The target is a DUF4019 domain-containing protein from Vibrio jasicida.

Target sequence: MFRKLLILMMLWPFSVLASSGSSTQSALDWLKLVDDSQYQQSWIESSSLFQEQVSEQTWLGAMNSIRAPLAKVNSRKKISEEEMQSPPNVPAGEYVVFQFKTSFANKDDAIETVTVVKQDMQWRVVGYFIK

Starting minibinder sequence: QFFFNFSDMSEEELEELFEKIEERIEELEEAGDSEEIKEELKLLRFMLSYYGTIILKLAYKKKNQQ

Predicted structure:
Amino acid sequence: MFRKLLILMMLWPFSVLASSGSSTQSALDWLKLVDDSQYQQSWIESSSLFQEQVSEQTWLGAMNSIRAPLAKVNSRKKISEEEMQSPPNVPAGEYVVFQFKTSFANKDDAIETVTVVKQDMQWRVVGYFIK
Amino acid sequence: QFFFNFSDMSEEELEELFEKIEERIEELEEAGDSEEIKEELKLLRFMLSYYGTIILKLAYKKKNQQ
């Protein structure tokens, strides 16, 4: 179906800066908004798919209830990055699933799972889970 | 496999499903590195994050009802 080699070859001539590092940086940039308690902005900059799943109002409430109590980030390390082409039962597209091992002031050894989708040649968050 | 129909699930069933997904991930992380394990892990991690807003929404709703 999708082959990594063919995808890389088609992307190479047009957008060398749109490598795997670009999706990672987009995820980290979005997480910085969350870390800085800019929850409204994090919703605004998420994918249209994310915005359809959860209202801004609900997102702000959830983040203030679940993320804010964890306080500041002491460290964050990407521990996995997995590409997915058109996963089943979701809109077709290019997705990347990240896991980060994150230490917060009020919670050690958390795992943040962040998924981004390519939308209009940009990577935008479509999923977030923290345990 | 792991194709779930969420439209017919109660809030309690969804919470239970996510708990089982997390448990399955832990089992697979300890089980080894076969290609079958890696592919299942990838899908489960995708499901956690992509549908994780449903769980966040449910958690927020329950807090406001207390």

All structures and binding effects described here come from computational prediction, and none is a laboratory measurement.

## Step 1: L43W, L48R, S49N, K63E

Does changing the binder by L43W, L48R, S49N and K63E enhance predicted binding? No, it reduces it, so the starting design remains the running best.

On the binder's second helix, S49 nestles against target T113 and G127 and hydrogen bonds to T115 and the Y128 backbone, while binder L48 leans on target F129. The variant cannot be placed reliably. Crowding at 49 or charge at 48 could be responsible, but neither is tested alone.

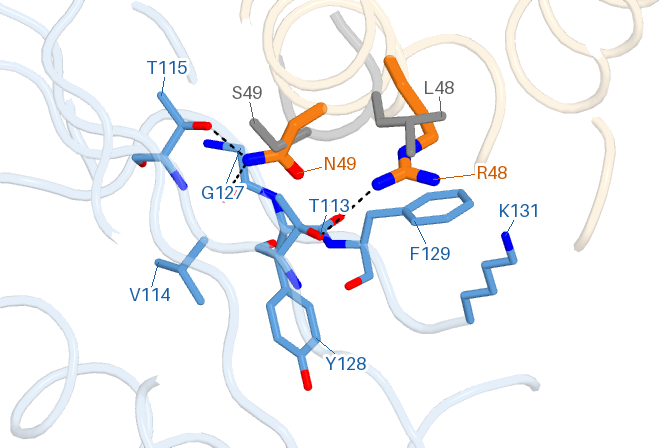
S49N and L48R near target T113, T115 and F129, with old side chains gray, new ones orange and target residues blue. In every panel, a dashed line is a polar contact in that particular model; only those that persist from model to model count as bonds in the text.

## Step 2: F3Y, L43Q, L56Y, K61E

For predicted binding, is the F3Y, L43Q, L56Y, K61E variant an upgrade or a downgrade? An upgrade, and all four changes carry forward.

Binder L56 meets only target I66. Tyrosine also reaches M63, Y128 and F129 and hydrogen bonds to the I130 backbone, suiting a greasy patch with a polar edge. That looks like the main gain, although the other changes may contribute: binder Y3 keeps target N89, Q43 settles against target M84, and E61 grazes target T58.

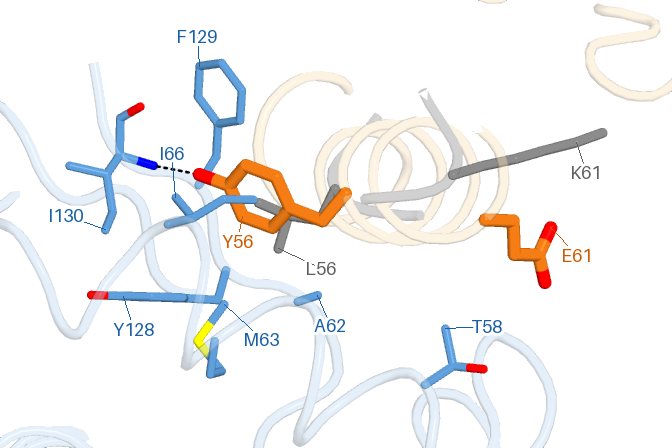
L56Y and K61E beside target T58, M63, I66 and I130.

## Step 3: S7M, S10T, Y50R

What consequence do S7M, S10T and Y50R have for binding? Predicted binding becomes stronger, making this the running best.

Binder loop positions 7 and 10 make no lasting contact before or after. On the second helix, R50 keeps tyrosine's contacts with target Q53 and V126 and adds hydrogen bonds to Q53 and the target's L49 backbone. Arginine's long stem and polar tip plausibly suit this mixed surface. Binder M47 and I54 also gain contacts.

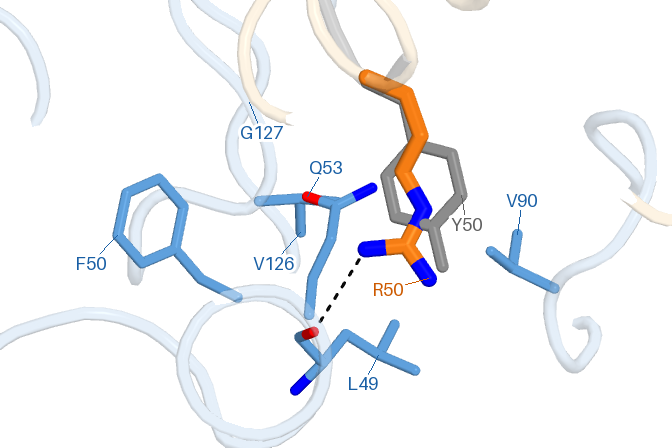
Y50R among target L49, Q53, V90 and V126.

## Step 4: Y3D, R50E, I54N, K63R

Does the Y3D, R50E, I54N, K63R variant lose or gain affinity relative to the running best? It loses a great deal of predicted affinity and is dropped.

Binder E50 and N54 hydrogen bond to target Q53, and R63 to target S65. However, the old side chains' packing against target P88, Q53 and V126 disappears, as does the salt bridge from binder E26 to target K131. Surface hydrogen bonds compete with water and probably cannot repay those losses.

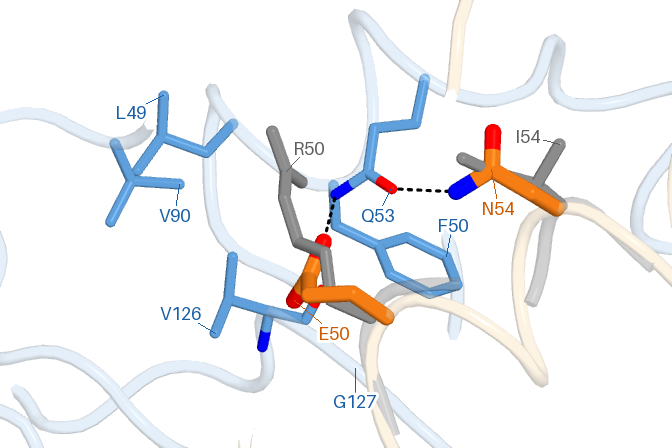
R50E and I54N near target L49, Q53 and V126.

## Step 5: E22F, Q43F

Is the E22F, Q43F variant better, worse or the same as the running best? Far worse in predicted binding, so neither change stays.

On the binder's first helix, F22 lies against target F129 and K131, which glutamate only brushed. Binder F43 keeps target M84 and reaches P88, while binder F46 and M47 lose that proline. The new ring may displace its neighbours, but the contacts do not explain so large a drop.

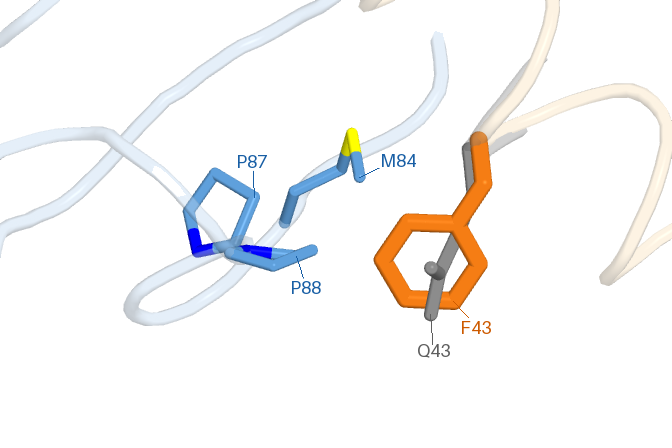
Q43F beside target M84, P87 and P88.

## Step 6: F18Y, R45W

Do F18Y and R45W enhance binding? No, they sharply reduce predicted binding and are discarded.

Binder position 18 touches target F129 with either ring. W45 rests on target S80 and Q99 but lacks arginine's hydrogen bond to Q99, and binder E22 takes over from E26 in pairing with target K131. Position 45 may need a flexible hydrogen bond donor, though F18Y could share the blame.

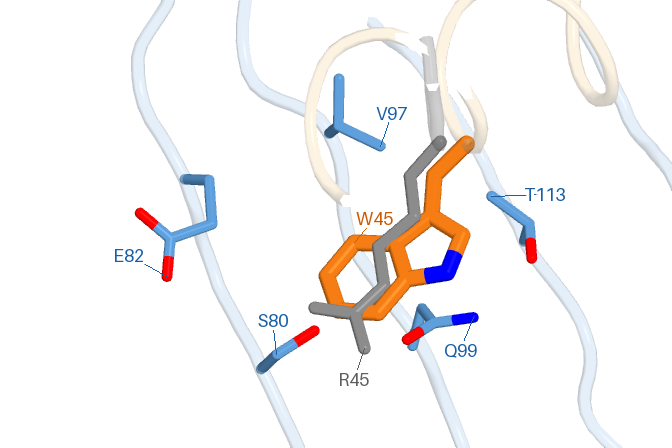
R45W near target S80, E82 and Q99.

## Step 7: T53G, Y56T

Is the T53G, Y56T variant an upgrade or a downgrade? A steep downgrade in predicted binding, leaving the running best in place.

Binder T53 touches target F50 and Q53 and hydrogen bonds to the Y128 backbone. Glycine does none of this and tends to loosen helices. Binder T56 reaches only target A62, giving up tyrosine's broad patch. Both changes probably hollow out the middle of the interface.

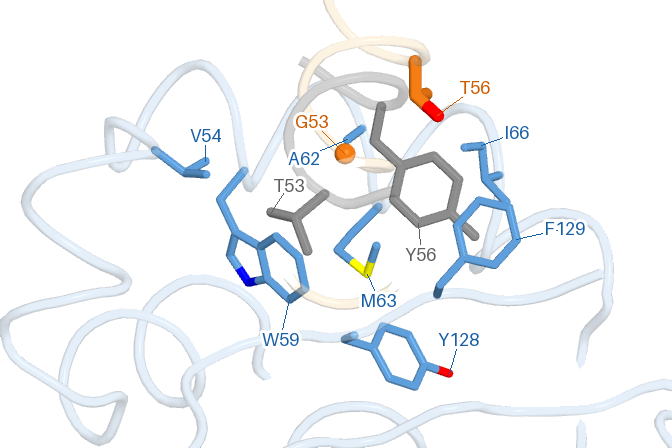
Y56T and T53G near target A62, M63, I66 and Y128.

## Step 8: I54A, Y56N, K57I

What do I54A, Y56N and K57I do to binding? It is predicted to become much weaker, and the changes are dropped.

Binder N56 holds only target I66, apparently too short to reproduce tyrosine's bond to I130. Binder A54 no longer reaches target Q53, and I57 keeps target T58 but loses lysine's bond to the Q53 backbone. These losses cannot be separated here.

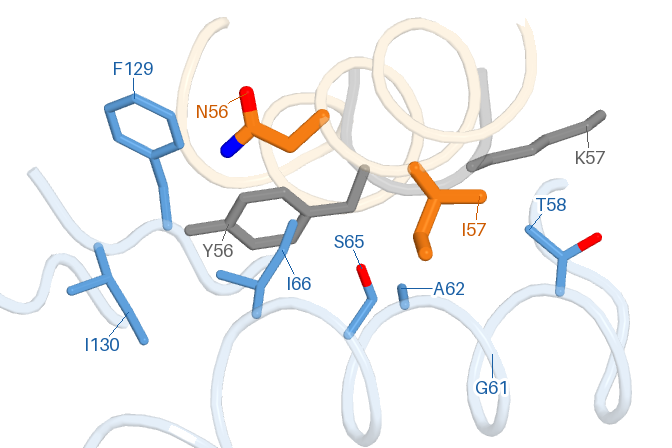
Y56N and K57I beside target T58, I66 and I130.

## Step 9: F4Y, F18L

Does the F4Y, F18L variant lose or gain affinity? Neither: predicted affinity is about the same, and the running best stays.

Binder L18 still meets target F129, suggesting that this contact needs no aromatic ring. Binder Y4 only skims target N89, where F4 makes a backbone hydrogen bond. Binder F46 and M47 also leave target P88, and R50 releases the target's L49 backbone, so those contacts look dispensable.

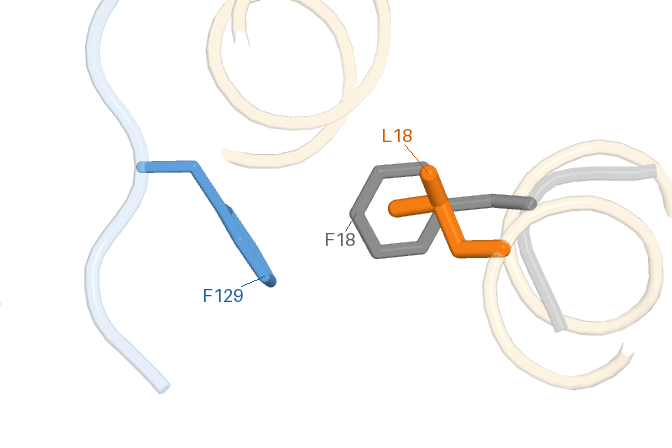
F18L next to target F129.

## Step 10: F2N, E29W, S49F, Y60L

Is the F2N, E29W, S49F, Y60L variant better, worse or the same for binding? It is predicted to be far worse and is set aside.

No dependable bound arrangement emerges. In the running best, binder F2 and E29 have little or no contact, while Y60 covers target T58, G61 and A62. Binder S49 sits close against the target's strands, so forcing a phenylalanine there is the likeliest problem.

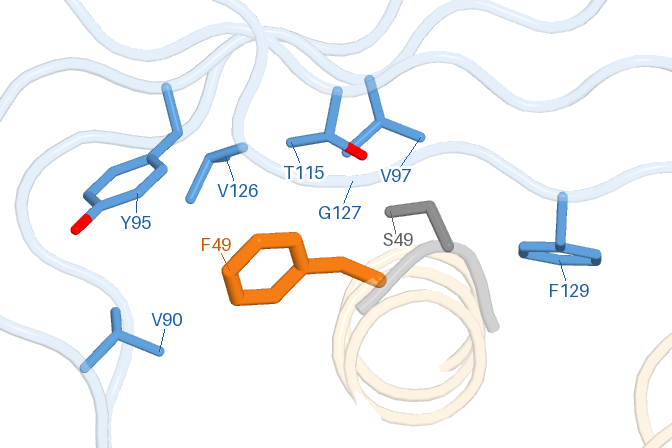
S49F near target T115, V126, G127 and F129.

## Step 11: F6P, E22M, T53S, Y56N

Do F6P, E22M, T53S and Y56N enhance binding? No, predicted binding falls a long way, and none is kept.

Binder S53 preserves the hydrogen bond to the target's Y128 backbone, P6 remains peripheral, and M22 leans on target F129. Binder N56 again loses everything except target I66. With the bond at 53 intact, suspicion falls mainly on the missing tyrosine.

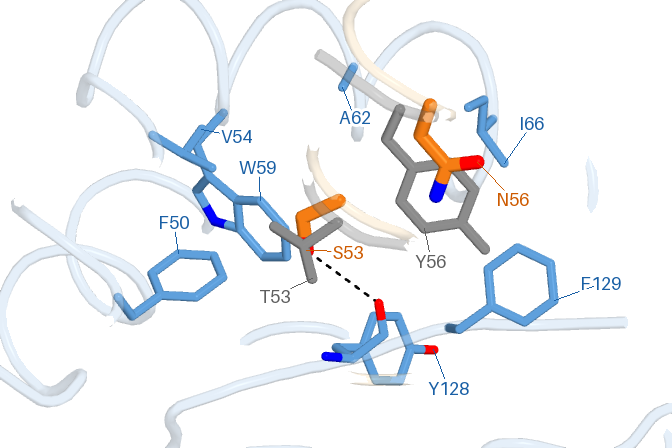
Y56N and T53S among target F50, W59, I66 and Y128.

## Step 12: F6S, F46Y, T53Y

Is the F6S, F46Y, T53Y variant an upgrade or a downgrade for binding? A large predicted downgrade, so it goes no further.

Binder F46 fills a hydrophobic patch of target M84, P87, P88, V90, Y95, V97 and T115. Tyrosine loses P88, V90 and Y95, perhaps because its hydroxyl fits poorly. Binder Y53 trades the backbone bond to target Y128 for one to Q53 and leaves F50. F6S removes only a faint contact.

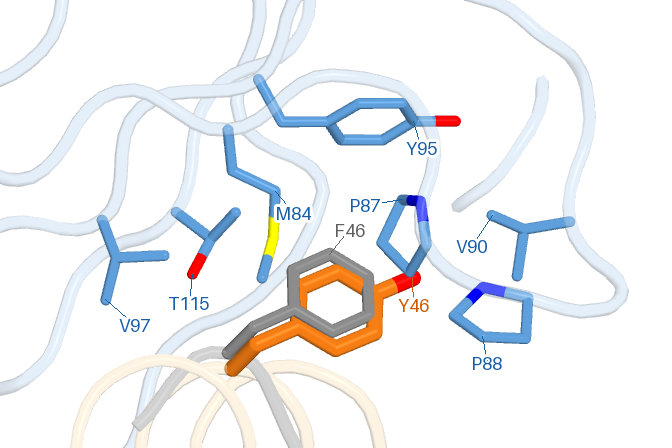
F46Y among target M84, P87, V90, Y95 and V97.

## Step 13: F4W, R45E, S49D, T53N

What consequence do F4W, R45E, S49D and T53N have? Predicted binding becomes far weaker, and the running best stands.

The original residues hydrogen bond to target N89, Q99, T115 and Y128, whereas the variant has no trustworthy placement. Burying a charge at binder position 49 would probably be costly, and E45 may be repelled by nearby target E82.

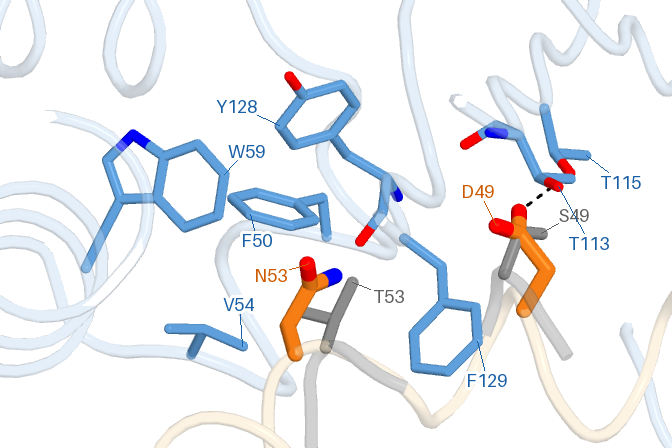
S49D and T53N near target F50, T113, T115 and Y128.

## Step 14: E29Q, Q43D, Y56M, K57L

Does the E29Q, Q43D, Y56M, K57L variant lose or gain affinity? It is predicted to lose heavily and is discarded.

Binder M56 retains target M63, I66 and F129 but cannot replace tyrosine's hydrogen bond to I130. Hydrophobic bulk alone may be insufficient there. Other losses cloud that reading: binder D43 drifts from target M84, L57 keeps only target V54, and R45 loses its bond to target Q99.

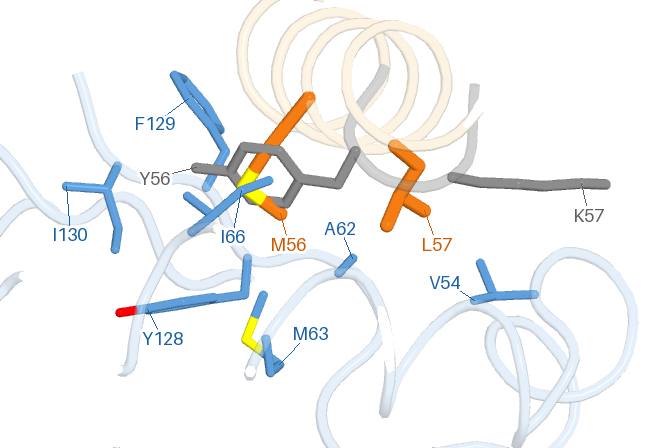
Y56M and K57L beside target V54, M63, I66 and F129.

## Step 15: L48S, Y51W

Is the L48S, Y51W variant better, worse or the same as the running best? Much worse in predicted binding, so both changes go.

Binder S48 scarcely reaches target F129, which leucine covers, and W51 loses tyrosine's hydrogen bond to target N89. Uncovering the aromatic ring, removing the hydroxyl or both could account for the result.

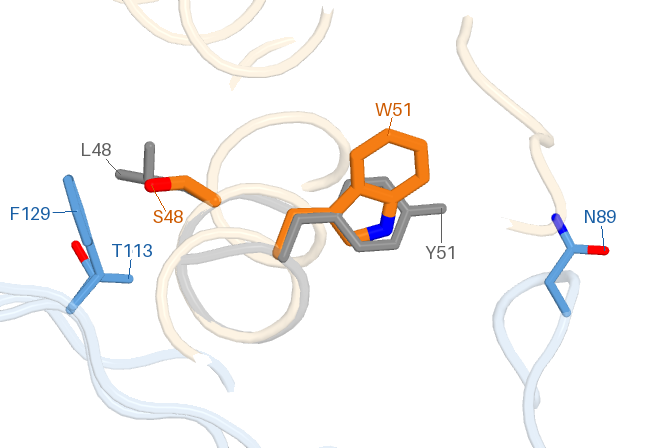
L48S and Y51W near target N89, T113 and F129.

## Step 16: Q43E, R50N, Y56I

Do Q43E, R50N and Y56I enhance binding? No, they greatly reduce predicted binding and are not kept.

The modelled complex is too uncertain to show new contacts. Binder N50 has less reach than the arginine spanning target Q53 and V126, and I56 lacks the ring and hydroxyl that engage target M63 and I130. Either could matter, as could the new charge beside target M84.

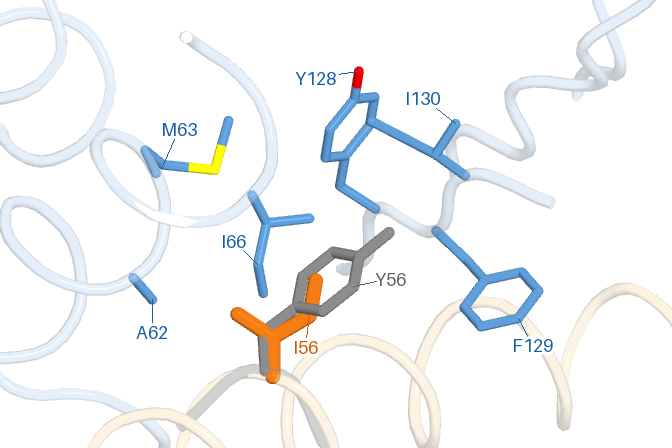
Y56I near target M63, I66, F129 and I130.

## Step 17: E22Q, K57A

Is the E22Q, K57A variant an upgrade or a downgrade? An upgrade in predicted binding, and both changes carry forward.

Binder Q22 stays at the fringe, near target F129. Binder A57 keeps target V54 but gives up T58 and the Q53 backbone. Meanwhile, binder E61 now hydrogen bonds to target T58, and R50 swaps the target's L49 backbone for that of N89. Small, helix-friendly alanine may let its neighbours settle, though neither change is tested alone.

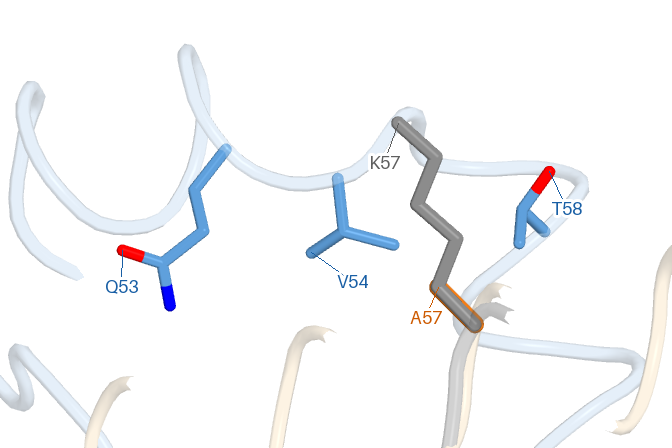
K57A beside target Q53, V54 and T58.

## The resulting design

The overall best is the step 17 design, predicted to bind far better than the start, with a confidently modelled interface. It carries F3Y, S7M, S10T, E22Q, L43Q, Y50R, L56Y, K57A and K61E.

Final sequence: QFYFNFMDMTEEELEELFEKIQERIEELEEAGDSEEIKEELKQLRFMLSRYGTIIYALAYEKKNQQ

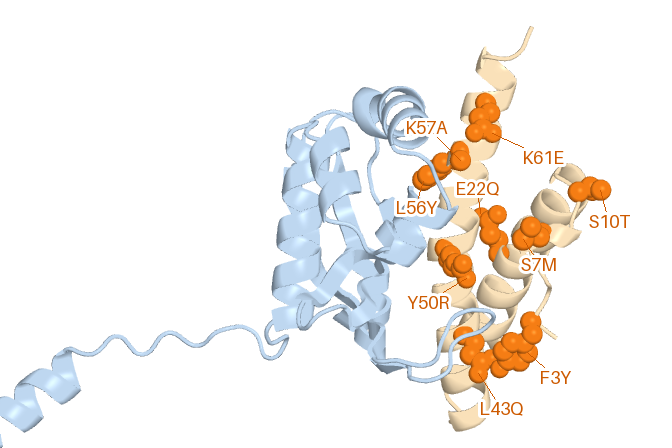
The final complex, with the target pale blue, the binder pale orange and side chains that differ from the start as orange spheres.

## What this target wants

The predictions favor a helix that combines hydrophobic packing with hydrogen bonds to the target's backbone. Because changes come in groups, each position's role is an inference.

At the core, they favor phenylalanine at binder position 46 for the patch around target V90 and V97, a small serine at 49 against target T115 and G127, and threonine at 53 for the target's Y128 backbone. Tyrosine at binder position 56 both covers target M63, I66 and F129 and bonds to I130.

Around that core, the favored binder has arginines at 45 and 50, hydrophobic side chains at 18 and 48 against target F129, and tyrosine at 51 for target N89. Alanine suffices at 57, with binder E61 engaging target T58.

The predictions argue against enlarging or charging binder S49, replacing Y56 or T53, and trading packing for surface hydrogen bonds. They also discourage adding large aromatics at the rim, where extra contacts can accompany much weaker predicted binding.